A minibinder for the DAL5 permease of Fusarium

A lone tryptophan sits in a loop near the start of the target chain, offering a broad aromatic face beside a helix and an exposed strand. The target is the DAL5 allantoate/ureidosuccinate permease of the Fusarium fujikuroi species complex, possibly just one domain of it, and the binder has 84 residues. All structures and binding outcomes here are computed rather than measured.

Target sequence: MSAPPSSDTPWSLNNKTAIVTGGSRGIGQAISIHLARKGLTKLAITYASNIKAAEETLKRCQELGVEQAIAIKADALDPQFGPKTIAEVVKRLDTTVVDILVNNAVLEDEVAEIAVGAERDRDG

Starting binder: MKRKERIYELNIKFISGGGVTPVNILIMFDVYDMDKQDLSEEEITKELREIAIDIFKDALEESDEPIRIIVDIKVIYEREREED

Predicted starting complex, target first:
């Protein structure tokens, strides 16, 4: 199966970066796959303990055309969960911009403010 | 020239079998990218709601349980950015 092409609609996710917390299974996985179908270029998902499920999600997204997809092990009870996730994304996806944050596994509002503050230069 | 930078918060509730699963989506939205002057705030909100529903629809198509989706959308941050 070929990946869906990037759409010429306003919601093309080409050149966009998304973080999906709790993205290894269930609703988070479904969201990750849907974003990939919309042409998402960079994806980070978080998972608590099941790396195999996380890797399956990444493979499905990569088959749909995601160029860089990473899985970040994260403990939602860790007060550093949000900052650690952002730090991993900046480093491993080589980006300073997060365009979409899906808060499916209890990210604090502080993470949302960090994503806004990181937007200084946008690739057009 | 002034540019508006907005963050839209989509608060989505998945209601299935007596359980509610909340999902929060934050979308950075540059009005210039979305609408080159053609979309009103109501139209942007309607489109975001439809996109939110579409995002979840494929994932829920194989569900054994009936699922309801409630979508609430609001602007949680807006800044006018002047040239550097």
């Amino acid at each position: 199966m070929s990946a869906p092409p990037s759409s010429d609609t306003p919601w093309s996710l080409n050149n966009k970066t998304a973080i999906v917390t709790g993205g290894s299974r269930g609703i988070g996985q479904a969201i990750s796959i849907h974003l990939a179908r919309k042409g998402l270029t960079k994806l980070a998902i978080t998972y608590a303990s099941n790396i195999k499920a996380a890797e399956e999600t990444l493979k499905r997204c990569q088959e749909l055309g995601v160029e860089q997809a990473i899985a970040i092990k994260a403990d939602a009870l860790d007060p550093q969960f949000g900052p650690k996730t952002i730090a991993e994304v900046v480093k491993r996806l080589d980006t300073t911009v997060v365009d979409i944050l899906v808060n499916n596994a209890v990210l604090e509002d502080e993470v949302a403010e960090i994503a806004v503050g990181a937007e200084r230069d946008r690739d057009g | 020239m002034k540019r508006k930078e907005r963050i839209y918060e989509l608060n989505i509730k998945f209601i299935s079998g007596g359980g509610v699963t909340p999902v929060n989506i934050l979308i950075m939205f540059d009005v210039y990218d979305m609408d080159k002057q053609d979309l009103s705030e109501e139209e942007i909100t309607k489109e975001l709601r439809e996109i939110a529903i579409d995002i979840f629809k494929d994932a829920l198509e194989e569900s054994d349980e009936p699922i309801r989706i409630i979508v609430d959308i609001k602007v949680i941050y807006e800044r006018e950015r002047e040239e550097d």

At the outset, the binder's second strand pairs with the target's backbone at Asp99, Leu101 and Asn103. Its second helix rests against the target's tryptophan, Trp11, and the helix bearing Ile27, Ile31 and His34. Each variant is compared with the parent, the best design so far, and its substitutions carry forward only if it becomes the new parent.

The first variant combines M28R and Q37Y. Binder Met28 pairs with the backbone of target Asp99 and touches Glu119, while binder Gln37, in the first helix, has no steady contact. The predicted outcome is a gain of affinity, and this becomes the parent. The binder shifts, with Arg28 keeping the backbone bond and lying against Asp99, and Tyr37 covering target Thr9 and Pro10. A positive charge suits aspartate and an aromatic ring suits proline, so either could help.

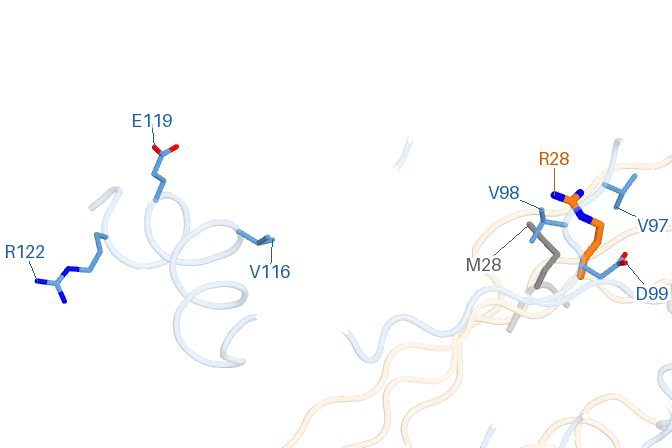
M28R near target Asp99 and Glu119, with the old side chain gray, the new one orange and target residues blue. Only one of the repeated predictions is pictured each time, with dashes for its possible hydrogen bonds; a bond that most other predictions lack is treated as absent in the text.

T21I changes a threonine in the binder's second strand that touches target Ile27. Its modelled consequence is preserved binding. Isoleucine touches the same residue, so the extra hydrophobicity apparently finds little more to bury.

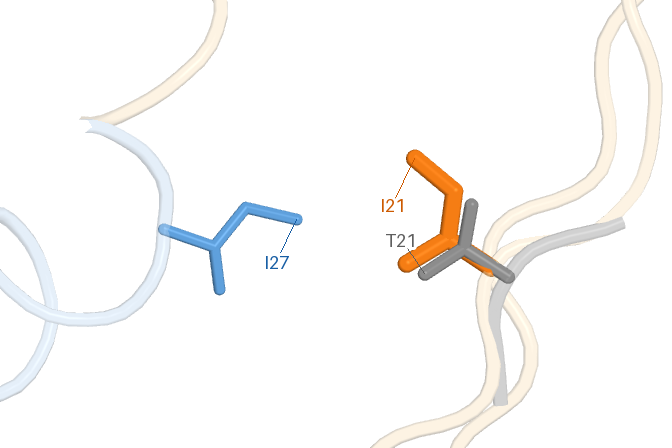
T21I beside target Ile27, with the old binder overlaid on the new pose.

Y37D and D58S replace the binder's tyrosine on target Thr9 and Pro10 and its second-helix aspartate, which forms a salt bridge with target Arg37. The variant is predicted to perform on par with the parent. Asp37 makes no lasting contact and Ser58 only grazes target Ala30, suggesting that neither original interaction is essential in this parent.

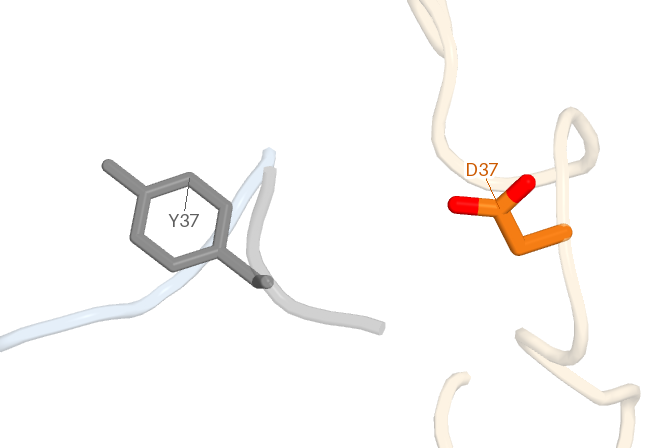
Y37D with the old binder overlaid on the new pose and no target residue close enough to draw.

D38G alters a binder loop residue with no steady target contact. No change in affinity is predicted. Glycine makes no lasting contact either, which fits a position outside the interface.

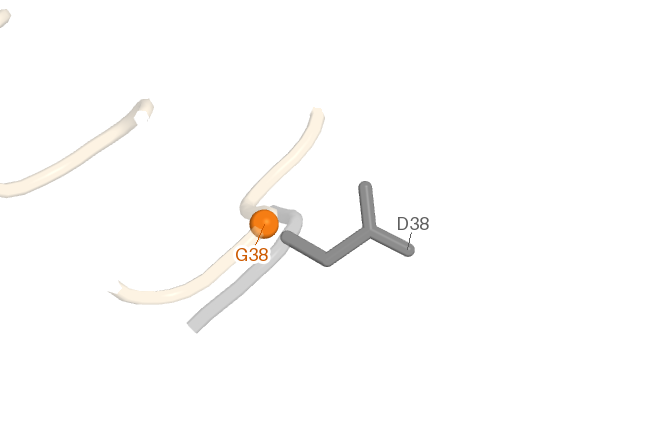
D38G with the old binder overlaid on the new pose and no target residue near enough to show.

D58E lengthens the binder side chain that pairs with target Arg37. In the model, binding is preserved. Glu58 rests against target Ala30 and the salt bridge disappears, again suggesting that this charge pair contributes little.

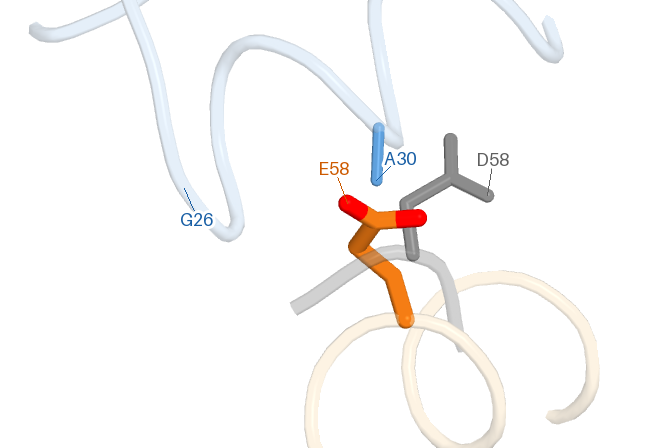
D58E near target Gly26 and Ala30, with the old binder overlaid on the new pose.

Next come P22E and I51E. Binder Pro22, in the second strand, has no steady contact, while Ile51, in the second helix, leans on target Trp11. The variant is predicted to outperform the parent and replaces it. Glu51 forms a hydrogen bond with target His34 and a salt bridge with Lys38, polar partners that isoleucine cannot satisfy. That is the likelier explanation, although Glu22, while still away from the target, could benefit the strand by restoring the backbone NH that proline lacks.

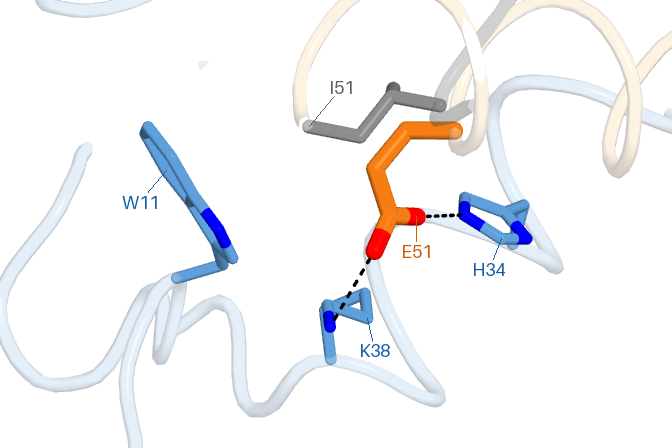
I51E among target Trp11, His34 and Lys38, with the old binder overlaid on the new pose.

R28K and A59G change the binder's arginine, now salt-bridged to target Asp99, and a second-helix alanine that brushes target Ile27 and Ala30. The prediction is unchanged affinity. Lys28 loses the salt bridge but keeps the strand pairing and bonds to the backbone of target Val116, perhaps an even trade. Gly59 still skims Ala30.

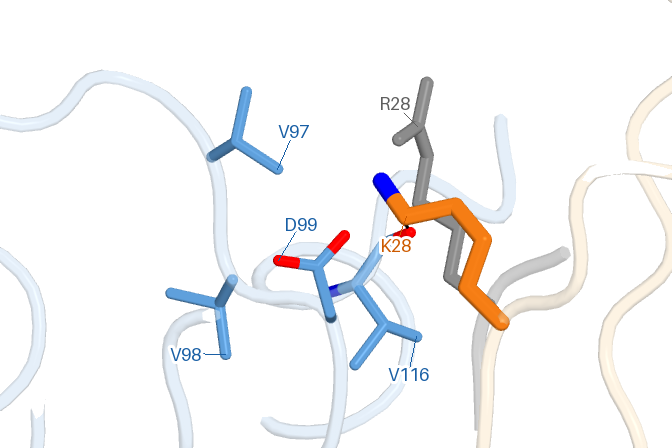
R28K among target Val97, Val98, Asp99 and Val116.

E47M replaces a glutamate in the binder's second helix that lies against target Trp11. The computed consequence is strengthened binding, making this the parent. Met47 covers both Pro10 and Trp11, and binder Ile27 and Tyr37 now reach the tryptophan, while Phe29 and Ile44 lose it. A flexible, nonpolar side chain probably suits these rings better than a carboxylate, which is costly to pull out of water.

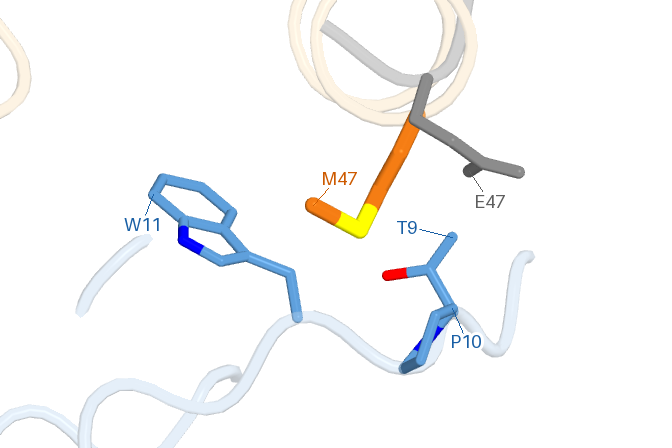
E47M beside target Thr9, Pro10 and Trp11.

L26Y comes with Y77F. Binder Leu26 pairs with the backbone of target Leu101 and nestles against Ala112, Glu113 and Val116, while Tyr77, in the third strand, touches target Ala118. The variant is expected to bind about as well as the parent. Tyr26 keeps those contacts, adding packing on Leu101 and a hydrogen bond to target Asp109, and Phe77 also reaches target Glu119. There seems to be room for a ring at position 26, with no evident benefit.

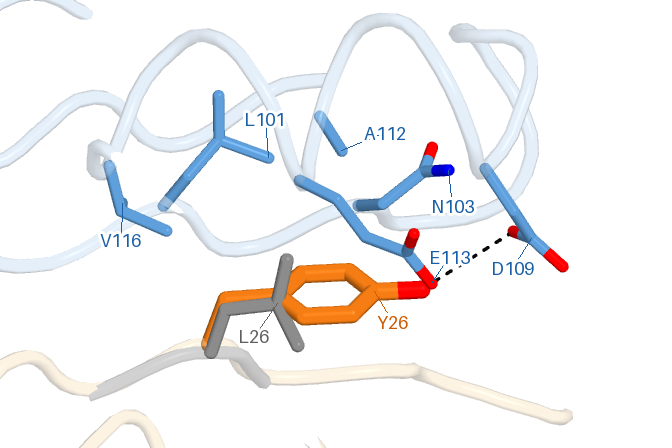
L26Y among target Leu101, Asp109, Ala112, Glu113 and Val116.

The next variant carries L26N, K36A, E51R and D54Y. Binder Leu26 sits against target Ala112, Glu113 and Val116, and Glu51 engages target Trp11, His34 and Lys38. Binder Lys36 and Asp54 only graze target Ser12 and His34, respectively. A large loss of affinity is predicted. No reliable pose emerges, so the new contacts are unknown. Asparagine may suit the largely nonpolar patch poorly, and arginine may repel Lys38, but the substitutions cannot be separated.

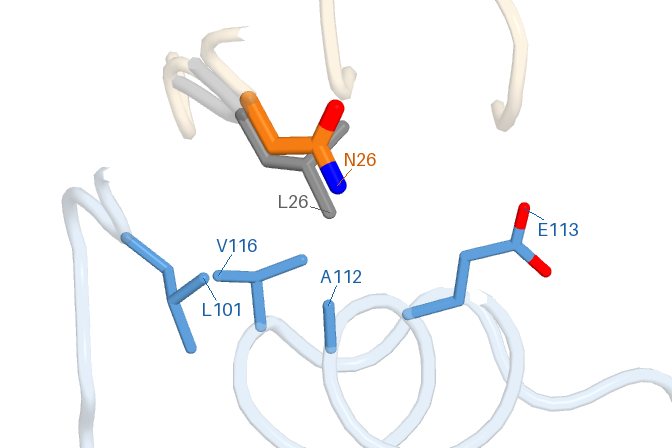
L26N near target Leu101, Ala112, Glu113 and Val116, with the variant overlaid on the earlier design's pose.

L26Y returns with E51L, changing the binder's leucine beside target Val116 and its glutamate at target His34 and Lys38. The modelled result is weakened binding. Tyr26 makes the same contacts as before, while Leu51 retains only Trp11. Since the tyrosine was tolerated earlier, the missing polar bonds at position 51 are the likely cause.

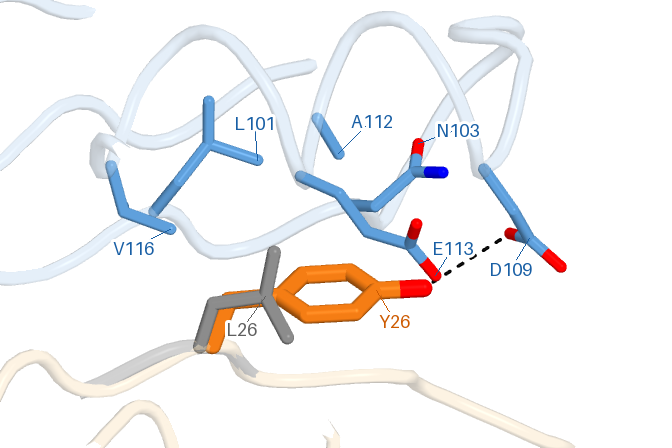
L26Y near target Leu101, Asp109, Glu113 and Val116.

L26F, E50D, E51L and D54E revisit the same two binder sites, along with Glu50, which has no steady contact, and Asp54, at the edge of target His34. The variant is predicted to perform worse than the parent. Phe26 keeps the leucine's contacts, Asp50 stays clear, and Glu54 leans on His34. Leu51 again touches only Trp11, so an acid nearby apparently does not make up for Glu51.

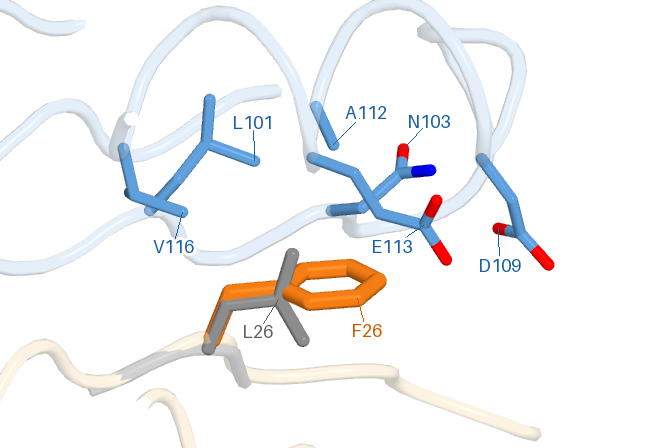
L26F among target Leu101, Ala112, Glu113 and Val116.

I25S and E51M replace the binder's second-strand isoleucine on target Val102 and its glutamate between target Trp11, His34 and Lys38. Predicted affinity falls sharply. Met51 keeps only Trp11, and Ser25 still touches Val102 but offers much less nonpolar surface. The drop exceeds those seen with Leu51, so the serine may add a penalty of its own.

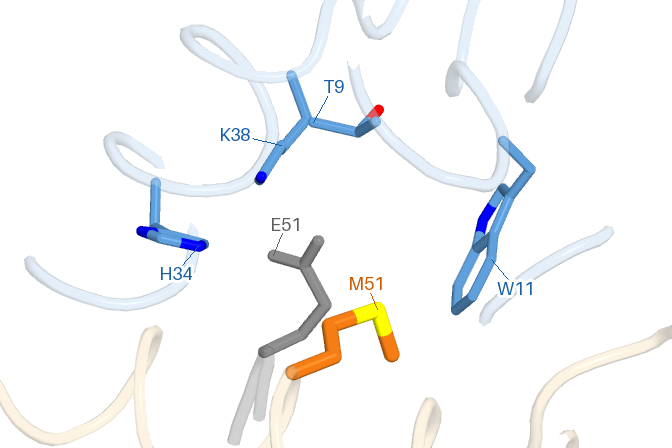
E51M near target Thr9, Trp11, His34 and Lys38.

I7T, L26E, E51N and D58Q arrive together. Binder Ile7, in the first strand, covers target Val116, Gly117 and Ala118, and Leu26 shares Val116. Binder Glu51 and Asp58 form salt bridges with target Lys38 and Arg37. The computed consequence is greatly weakened binding. The pose moves, Thr7 loses contact, and Glu26 keeps only its backbone bond. Asn51 retains Trp11 and His34, but both salt bridges vanish. Lost nonpolar packing and lost charge pairing plausibly add up.

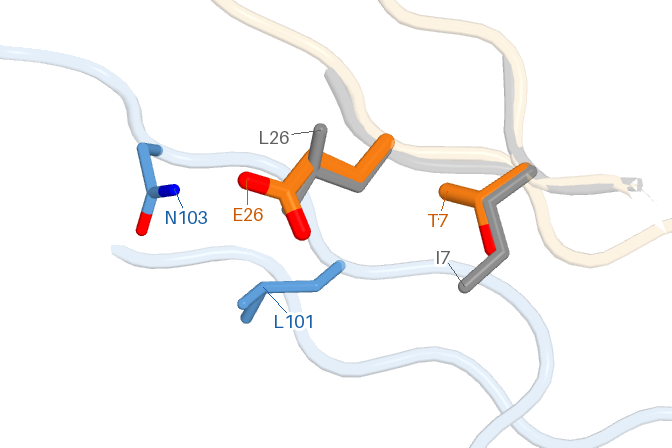
L26E and I7T with target Leu101 and Asn103, the old binder overlaid on the new pose.

D54H and F56Y alter the binder's second helix, where Asp54 brushes target His34 and Phe56 touches target Ile27. In the prediction, the variant performs on par with the parent. His54 meets target Ser7 and Tyr56 loses steady contact, while binder Met47 and Glu50 reach target Thr9. Small gains and losses may cancel.

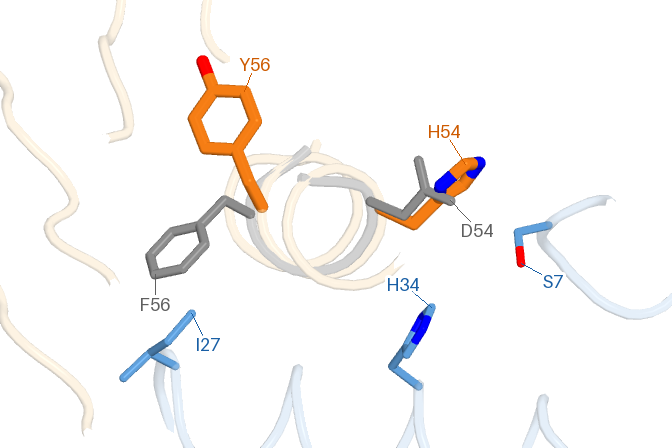
D54H and F56Y with target Ser7, Ile27 and His34.

Another variant combines M1S, E9K, F14Y and I55M. Binder Met1, at the chain's start, and Glu9 and Phe14, in the first strand, have no steady contacts in the parent, while Ile55 packs against target Ile31 and His34. A gain of affinity is predicted, and this becomes the parent. Lys9 forms a salt bridge with target Asp109, and the longer Met55 adds Trp11 to its contacts. Ser1 and Tyr14 remain unengaged. The charge reversal and the extra packing are both plausible contributors, but neither is tested alone.

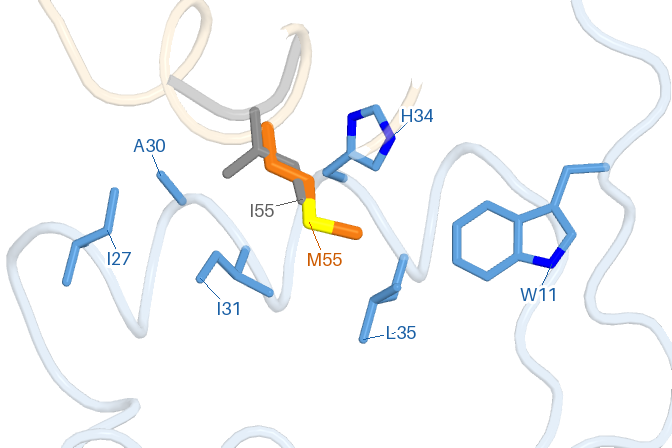
I55M among target Trp11, Ile31 and His34.

V75Y and R79V change third-strand binder residues that have no steady target contact. Modelled binding is weakened. Tyr75 stays clear and Val79 just skims target Gly117, so their own contacts do not explain the result. Elsewhere, binder Asp33 loses its salt bridge with target Lys16, and Tyr37 lets go of target Trp11 and Ser12.

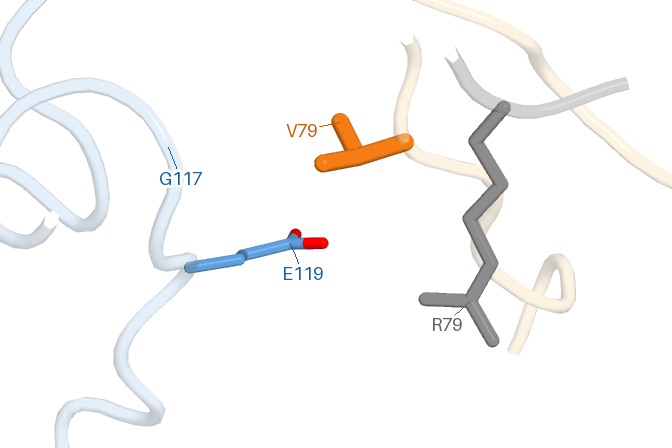
R79V near target Gly117 and Glu119.

L26M and Y37H replace the binder's leucine against target Ala112, Glu113 and Val116 and its tyrosine, which now covers target Pro10 and Trp11 and bonds to the backbone of Ser12. The variant is predicted to bind less well than the parent. Met26 keeps the leucine's contacts, but His37 makes no lasting ones, and other binder contacts with target Thr9 disappear. Losing the tyrosine is the likelier cause. Y37D was tolerated earlier, so the ring may matter only in this later setting, where it also reaches Trp11 and Ser12.

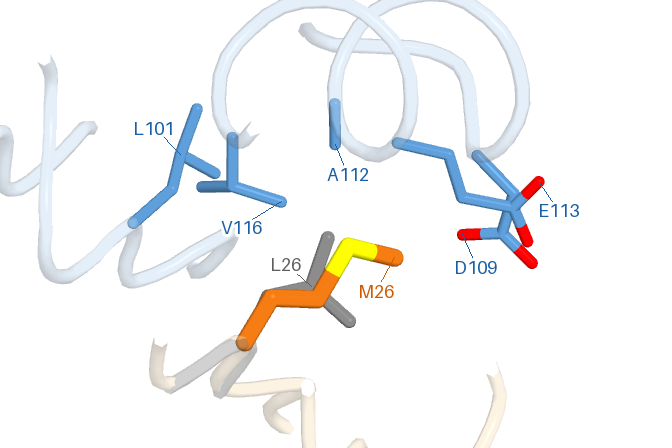
L26M among target Leu101, Ala112, Glu113 and Val116.

The best design overall carries M1S, E9K, F14Y, P22E, M28R, Q37Y, E47M, I51E and I55M. It is predicted to bind far better than the starting binder, with a confidently modelled interface.

Final binder: SKRKERIYKLNIKYISGGGVTEVNILIRFDVYDMDKYDLSEEEITKMLREEAIDMFKDALEESDEPIRIIVDIKVIYEREREED

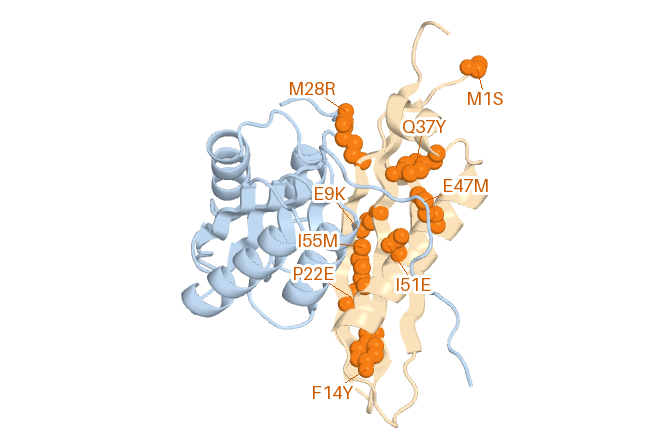
The final complex, with the target pale blue, the binder pale orange and side chains that differ from the start as orange spheres.

For this target, the predictions favor a binder strand that pairs with Asp99, Leu101 and Asn103, supported by substantial nonpolar side chains at binder positions 7, 25 and 26. Leucine suffices at 26, and tyrosine is tolerated. Around target Trp11, they favor methionine at binder position 47, the best-isolated gain, probably aided by methionine at 55 and tyrosine at 37. Charges appear useful where they meet a complementary partner: above all binder Glu51 at target His34 and Lys38, and less certainly binder Lys9 at target Asp109 and arginine or lysine at 28 beside target Asp99. Binder positions 21, 38 and 58 tolerate the changes tried. The predictions argue against giving up Glu51 or putting small or polar side chains at 7, 25 and 26, although these warnings all come from combined substitutions.